# Tuning a minibinder against a Halanaerobium GGDEF protein

Our target was a diguanylate cyclase (GGDEF)-like protein from Halanaerobium.

Target sequence: MLVNLVDVSRRVVREREIEYLSYHDSLTELYNRRYFENEMQRLDGSRRYPISIIIGDLDNLKTVNDNYGHPLGDDYLKKSAKILKDLLRGEDIIARIGGDEFAILLPETGSEGTALICDRIKKEFDRYNSANDFPIPFKISLGCATAKEKNIKLAEVYNQADKSMYKNKGRK

Starting minibinder: MDPEFQEYFDDFVAAYDSGDQDLLIDAYDALADYLEENYPGFANMSDKEQVRLIIRLLNARYMDQDKYQELLAYIESLKNQ

All the structures and binding effects that follow were predicted by computation, and none was measured.

## Along the target helix and out to R34

We began with two binder substitutions, D to W at position 29 and V to Q at position 51, and modeling suggested that they loosened binding. In the starting design, D29 on binder helix 2 formed a salt bridge with target R14, while V51 on helix 4 rested against target E17 and I18. Losing a charge pair and a nonpolar contact may have hurt, but the variant could not be placed reliably, so its contacts remained unknown.

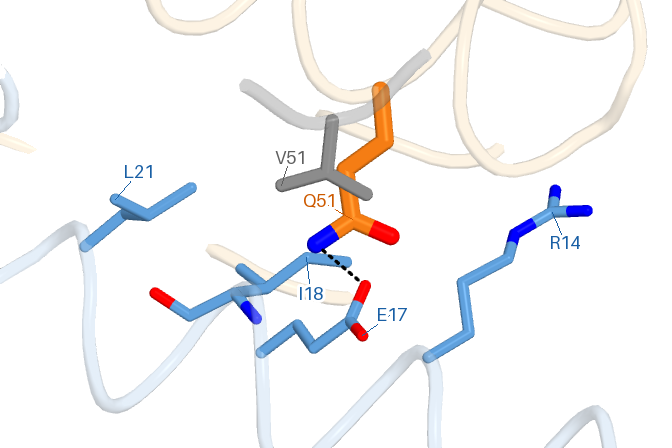
V to Q at binder position 51, with the old side chain gray, the new one orange, and target R14, E17, I18 and L21 blue. The close-ups each come from a single predicted structure, whose polar contacts are dashed; the text counts only contacts that most of the models share.

Next came Y to E at position 16 with E to Q at position 36, which our calculations indicated disfavored complex formation. Y16, on binder helix 1, had lain against target R34 and made a backbone hydrogen bond with it, and binder E36 had paired with target R10 and R14. The new complex was again too uncertain to interpret, and we kept the starting design.

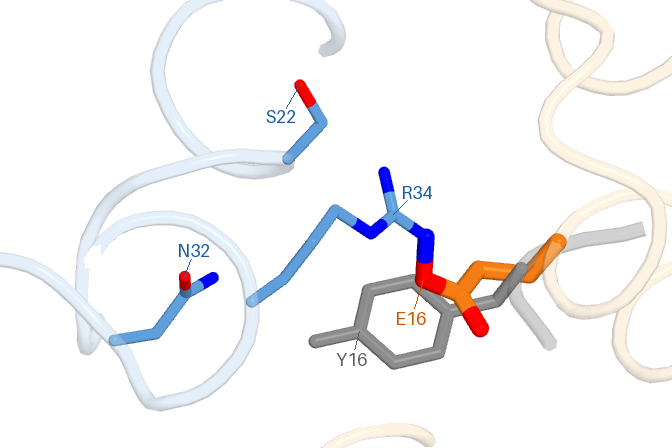
Y to E at binder position 16, beside target S22, N32 and R34.

For I to F at position 55, the model suggested much higher affinity than before. On binder helix 4, I55 had touched only target L21, whereas F55 reached both I18 and L21. The larger ring probably covered this hydrophobic patch more fully. The gain came even though binder D33 and E36 lost their salt bridges to target R14, and this became the best design so far.

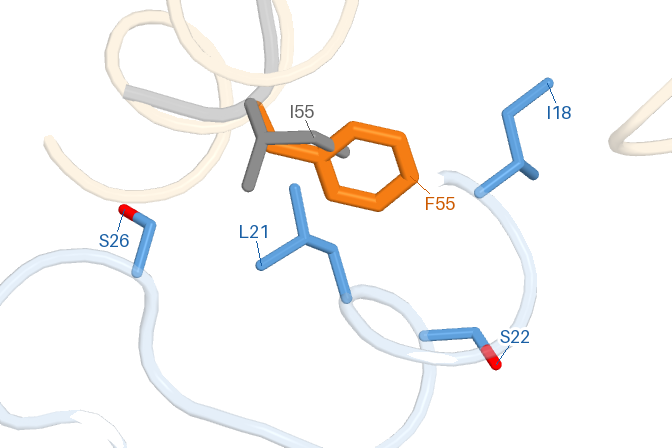
I to F at binder position 55, among target I18, L21, S22 and S26.

Y to E at position 16 with Y to M at position 28 produced looser predicted binding than the best design so far. Binder E16 gained a salt bridge to target R34 but gave up the tyrosine's packing against S22 and R34 and its hydrogen bonds with N32 and R34. Binder M28 kept target I18 and lost R14. One new charge pair apparently could not replace what the two rings had supplied.

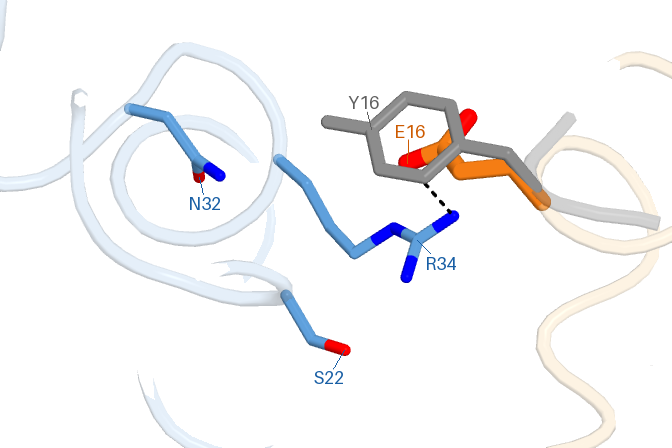
Y to E at binder position 16, shown with target S22, N32 and R34.

Relative to the best design so far, V to D at position 51 with N to H at position 59 made a far poorer predicted binder. Binder D51 traded packing against target R14, E17 and I18 for a salt bridge to R14, while binder Y28 and D29 lost hold of that arginine. The hydrogen bond from position 59 moved from target S26 to the backbone of L21. Burying a carboxylate may have been costly, though either substitution could have contributed.

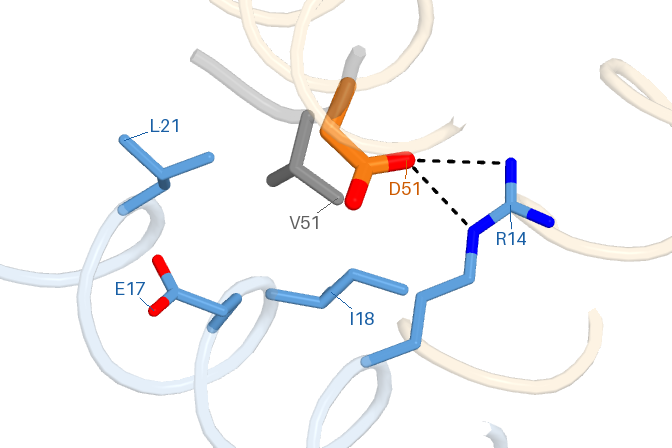
V to D at binder position 51, near target R14, E17, I18 and L21.

## Around target R10 and the S26 loop

With D to E at position 47, the modeled complex suggested essentially unchanged binding. The longer side chain on binder helix 4 kept its salt bridge to target R10 and extended its packing to V13 and R14. Those extra contacts brought no evident benefit, and D47 stayed.

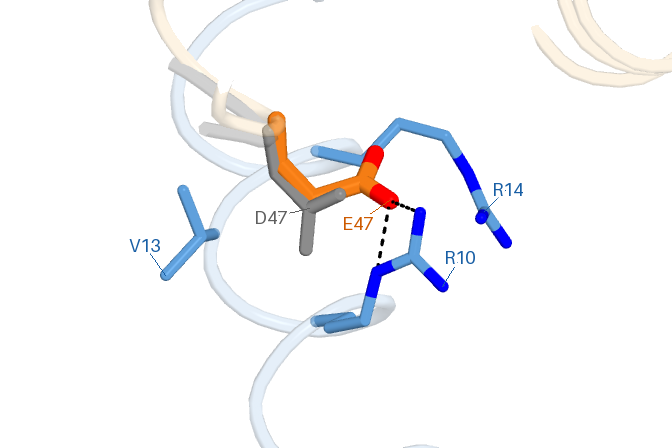
D to E at binder position 47, beside target R10, V13 and R14.

Then came N to E at position 59 with K to Q at position 67, which our calculations indicated favored complex formation. Binder N59 had hydrogen-bonded to target S26. E59 bonded to both its side chain and its backbone and packed against it, despite the nearby negative charge of target D25. On binder helix 5, Q67 lost the lysine's salt bridge to target D74 and only grazed H70 and D74. A fuller grip on the loop plausibly outweighed those costs, and both substitutions were carried forward.

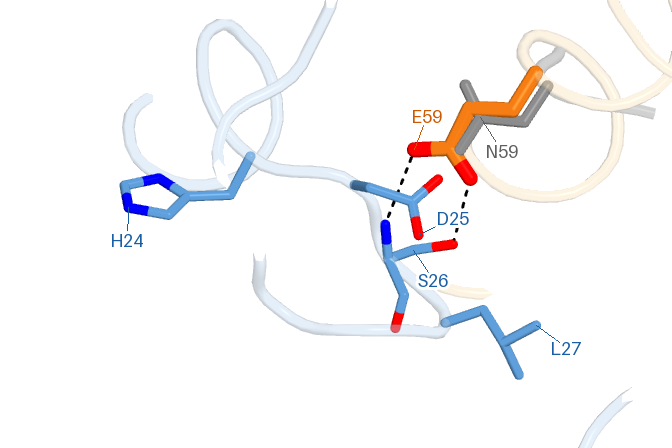
N to E at binder position 59, alongside target H24, D25, S26 and L27.

A to E at position 14 with Q to K at position 50, the model suggested, left affinity about where it was. Neither binder position had held a lasting contact with the target. E14 still had none, and K50 came near the like-charged target R10 without an apparent penalty. Neither substitution was kept.

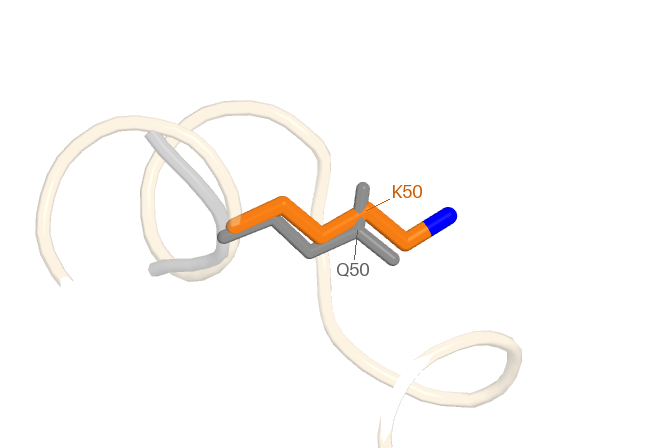
Q to K at binder position 50, with no target residue close enough to be drawn.

E to Y at position 59 with M to N at position 63 produced much looser predicted binding than the best design so far. Binder Y59 left target S26 and hydrogen-bonded instead to N32 and the backbone of L21. Binder N63 still lay against target G98 and G99, as the methionine had, so the lost hold on S26 seemed the likelier cause.

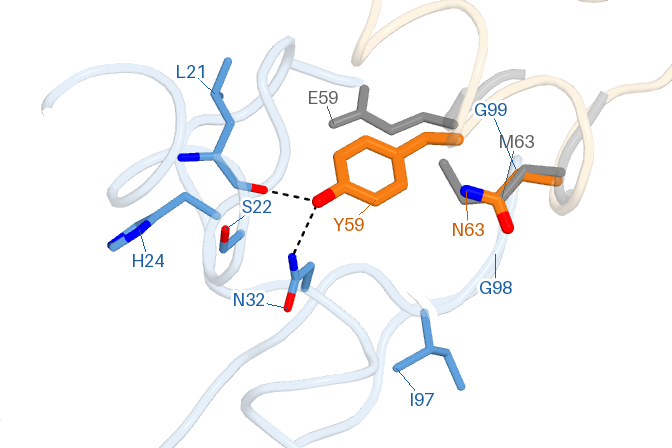
E to Y at binder position 59 and M to N at position 63, with target residues including L21, N32, G98 and G99.

D to Q at position 47 with E to Y at position 59 made a far poorer predicted binder than the best design so far. The neutral binder Q47 lost the salt bridge to target R10, and binder Y59 again exchanged target S26 for L21 and N32. The repeated shift cast suspicion on the tyrosine, although it was never tested alone.

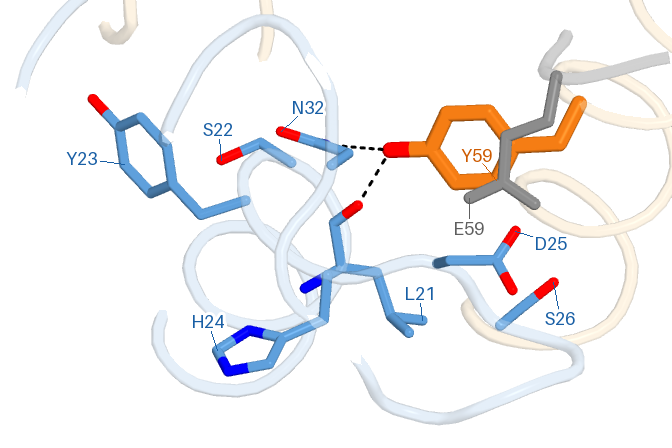
E to Y at binder position 59, amid target residues including L21, D25, S26 and N32.

## Target I18, L21 and their surroundings

For L to F at position 24 with D to K at position 66, the modeled complex suggested greatly loosened binding. Position 24, on binder helix 2, sat against target I18 before and after, and position 66, on helix 5, only brushed target H70 in either form. The ring may have fitted poorly, but the contacts did not explain so large a loss.

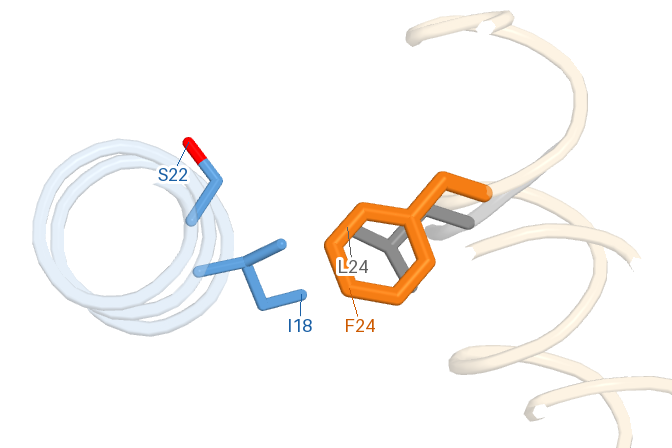
L to F at binder position 24, next to target I18 and S22.

K to H at position 48 with F to I at position 55, our calculations indicated, strongly disfavored complex formation. Binder H48 stayed against target E17 and added a hydrogen bond to it. Binder I55, however, lost target I18, and binder R52 lost its packing against target E17 and L21 and its salt bridge to E29. This agreed with the earlier effect of phenylalanine alone.

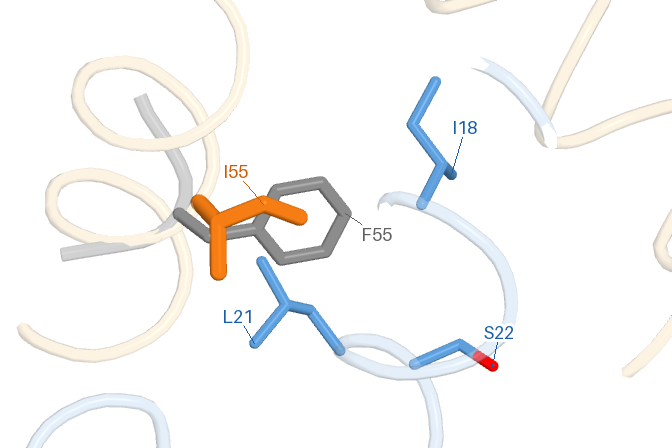
F to I at binder position 55, facing target I18, L21 and S22.

With R to K at position 56 and N to F at position 80, the model suggested that affinity stayed about the same. Binder K56 gave up the arginine's salt bridge to target D74 and only skimmed S26, while position 80, on binder helix 5, made no persistent contact either way. That bridge seemed dispensable, but the variant was not adopted.

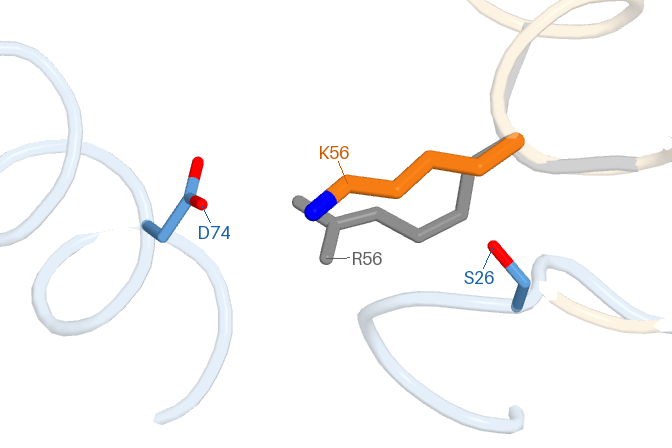
R to K at binder position 56, with target S26 and D74.

F to Y at position 55 with E to T at position 59 produced much looser predicted binding than the best design so far. Binder Y55 kept target L21 but lost I18, and the shorter T59 no longer held target S26. Both the hydrophobic patch and the loop were disturbed, so their effects could not be separated.

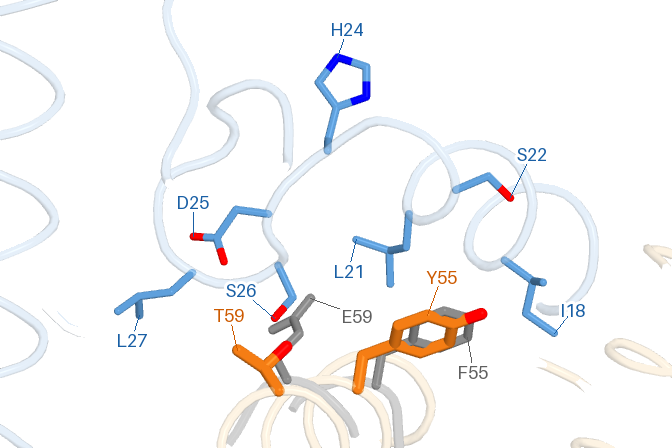
F to Y at binder position 55 and E to T at position 59, with target residues including I18, L21, D25 and S26.

Relative to the best design so far, F to Y at position 55 with R to M at position 56 made a far poorer predicted binder. Binder Y55 again lost target I18, and M56 lost the bridge to target D74. Since the K56 variant had tolerated losing that bridge, the likelier problem was tyrosine's hydroxyl, which may have shifted the ring on a nonpolar surface.

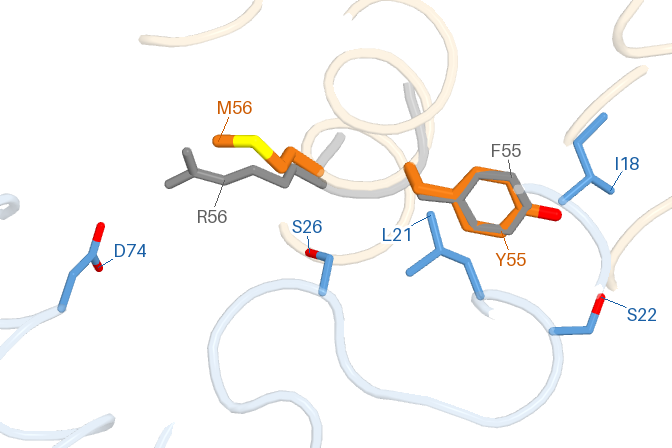
F to Y at binder position 55 and R to M at position 56, near target I18, L21, S22, S26 and D74.

## Target R10, R14 and E19

For Q to L at position 21 with D to E at position 47, the modeled complex suggested tighter binding. On binder helix 2, the leucine lay against target E19, as the glutamine had. Binder E47 packed against target R10, and its salt bridge moved from R10 to R14. E47 alone had been neutral in an earlier design, hinting at a role for the leucine, but its contacts differed here, so neither earned sole credit. Both were kept.

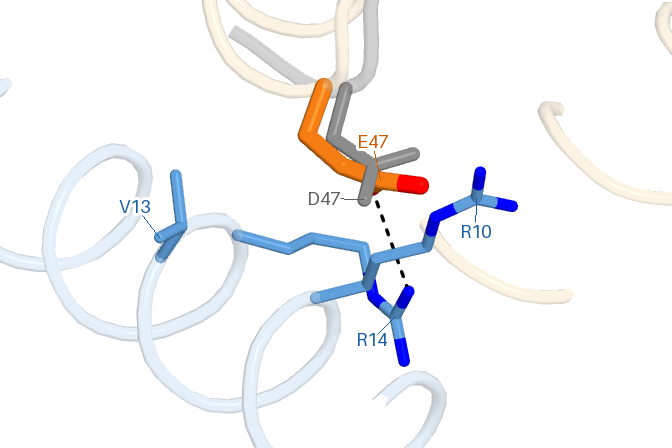
D to E at binder position 47, shown with target R10, V13 and R14.

## The whole interface

That variant was the best overall, carrying binder L21, E47, F55, E59 and Q67. It was predicted to bind far better than the starting design, with a confidently modeled interface.

Final sequence: MDPEFQEYFDDFVAAYDSGDLDLLIDAYDALADYLEENYPGFANMSEKEQVRLIFRLLEARYMDQDQYQELLAYIESLKNQ

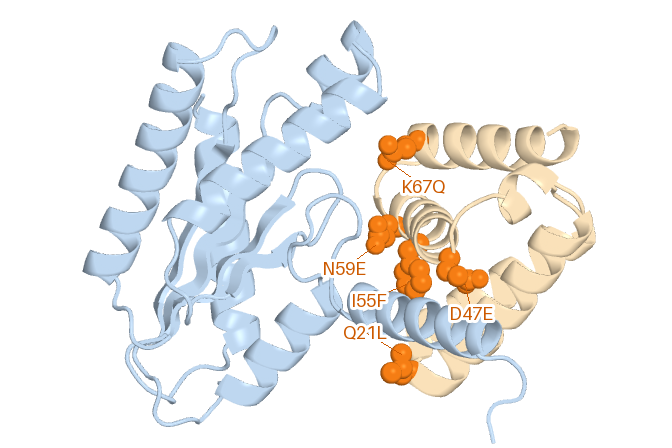
The whole final complex, with the target pale blue, the binder pale orange, and side chains that differ from the start as orange spheres.

So what did this target want? The predictions most clearly favored phenylalanine at binder position 55, spanning target I18 and L21. From paired substitutions, they also favored glutamate at 59 to hydrogen-bond with target S26, tyrosines at 16 and 28, and aliphatic side chains at 24, 51 and perhaps 21. Acidic residues at binder positions 29 and 47 suited the patch formed by target R10 and R14.

The predictions argued against isoleucine or tyrosine at binder position 55 and, less directly, against histidine, tyrosine or threonine at 59, glutamate at 16, polar residues at 51, and F24 combined with K66. Variants that traded packing for a new salt bridge at 16 or 51 were predicted to bind more weakly.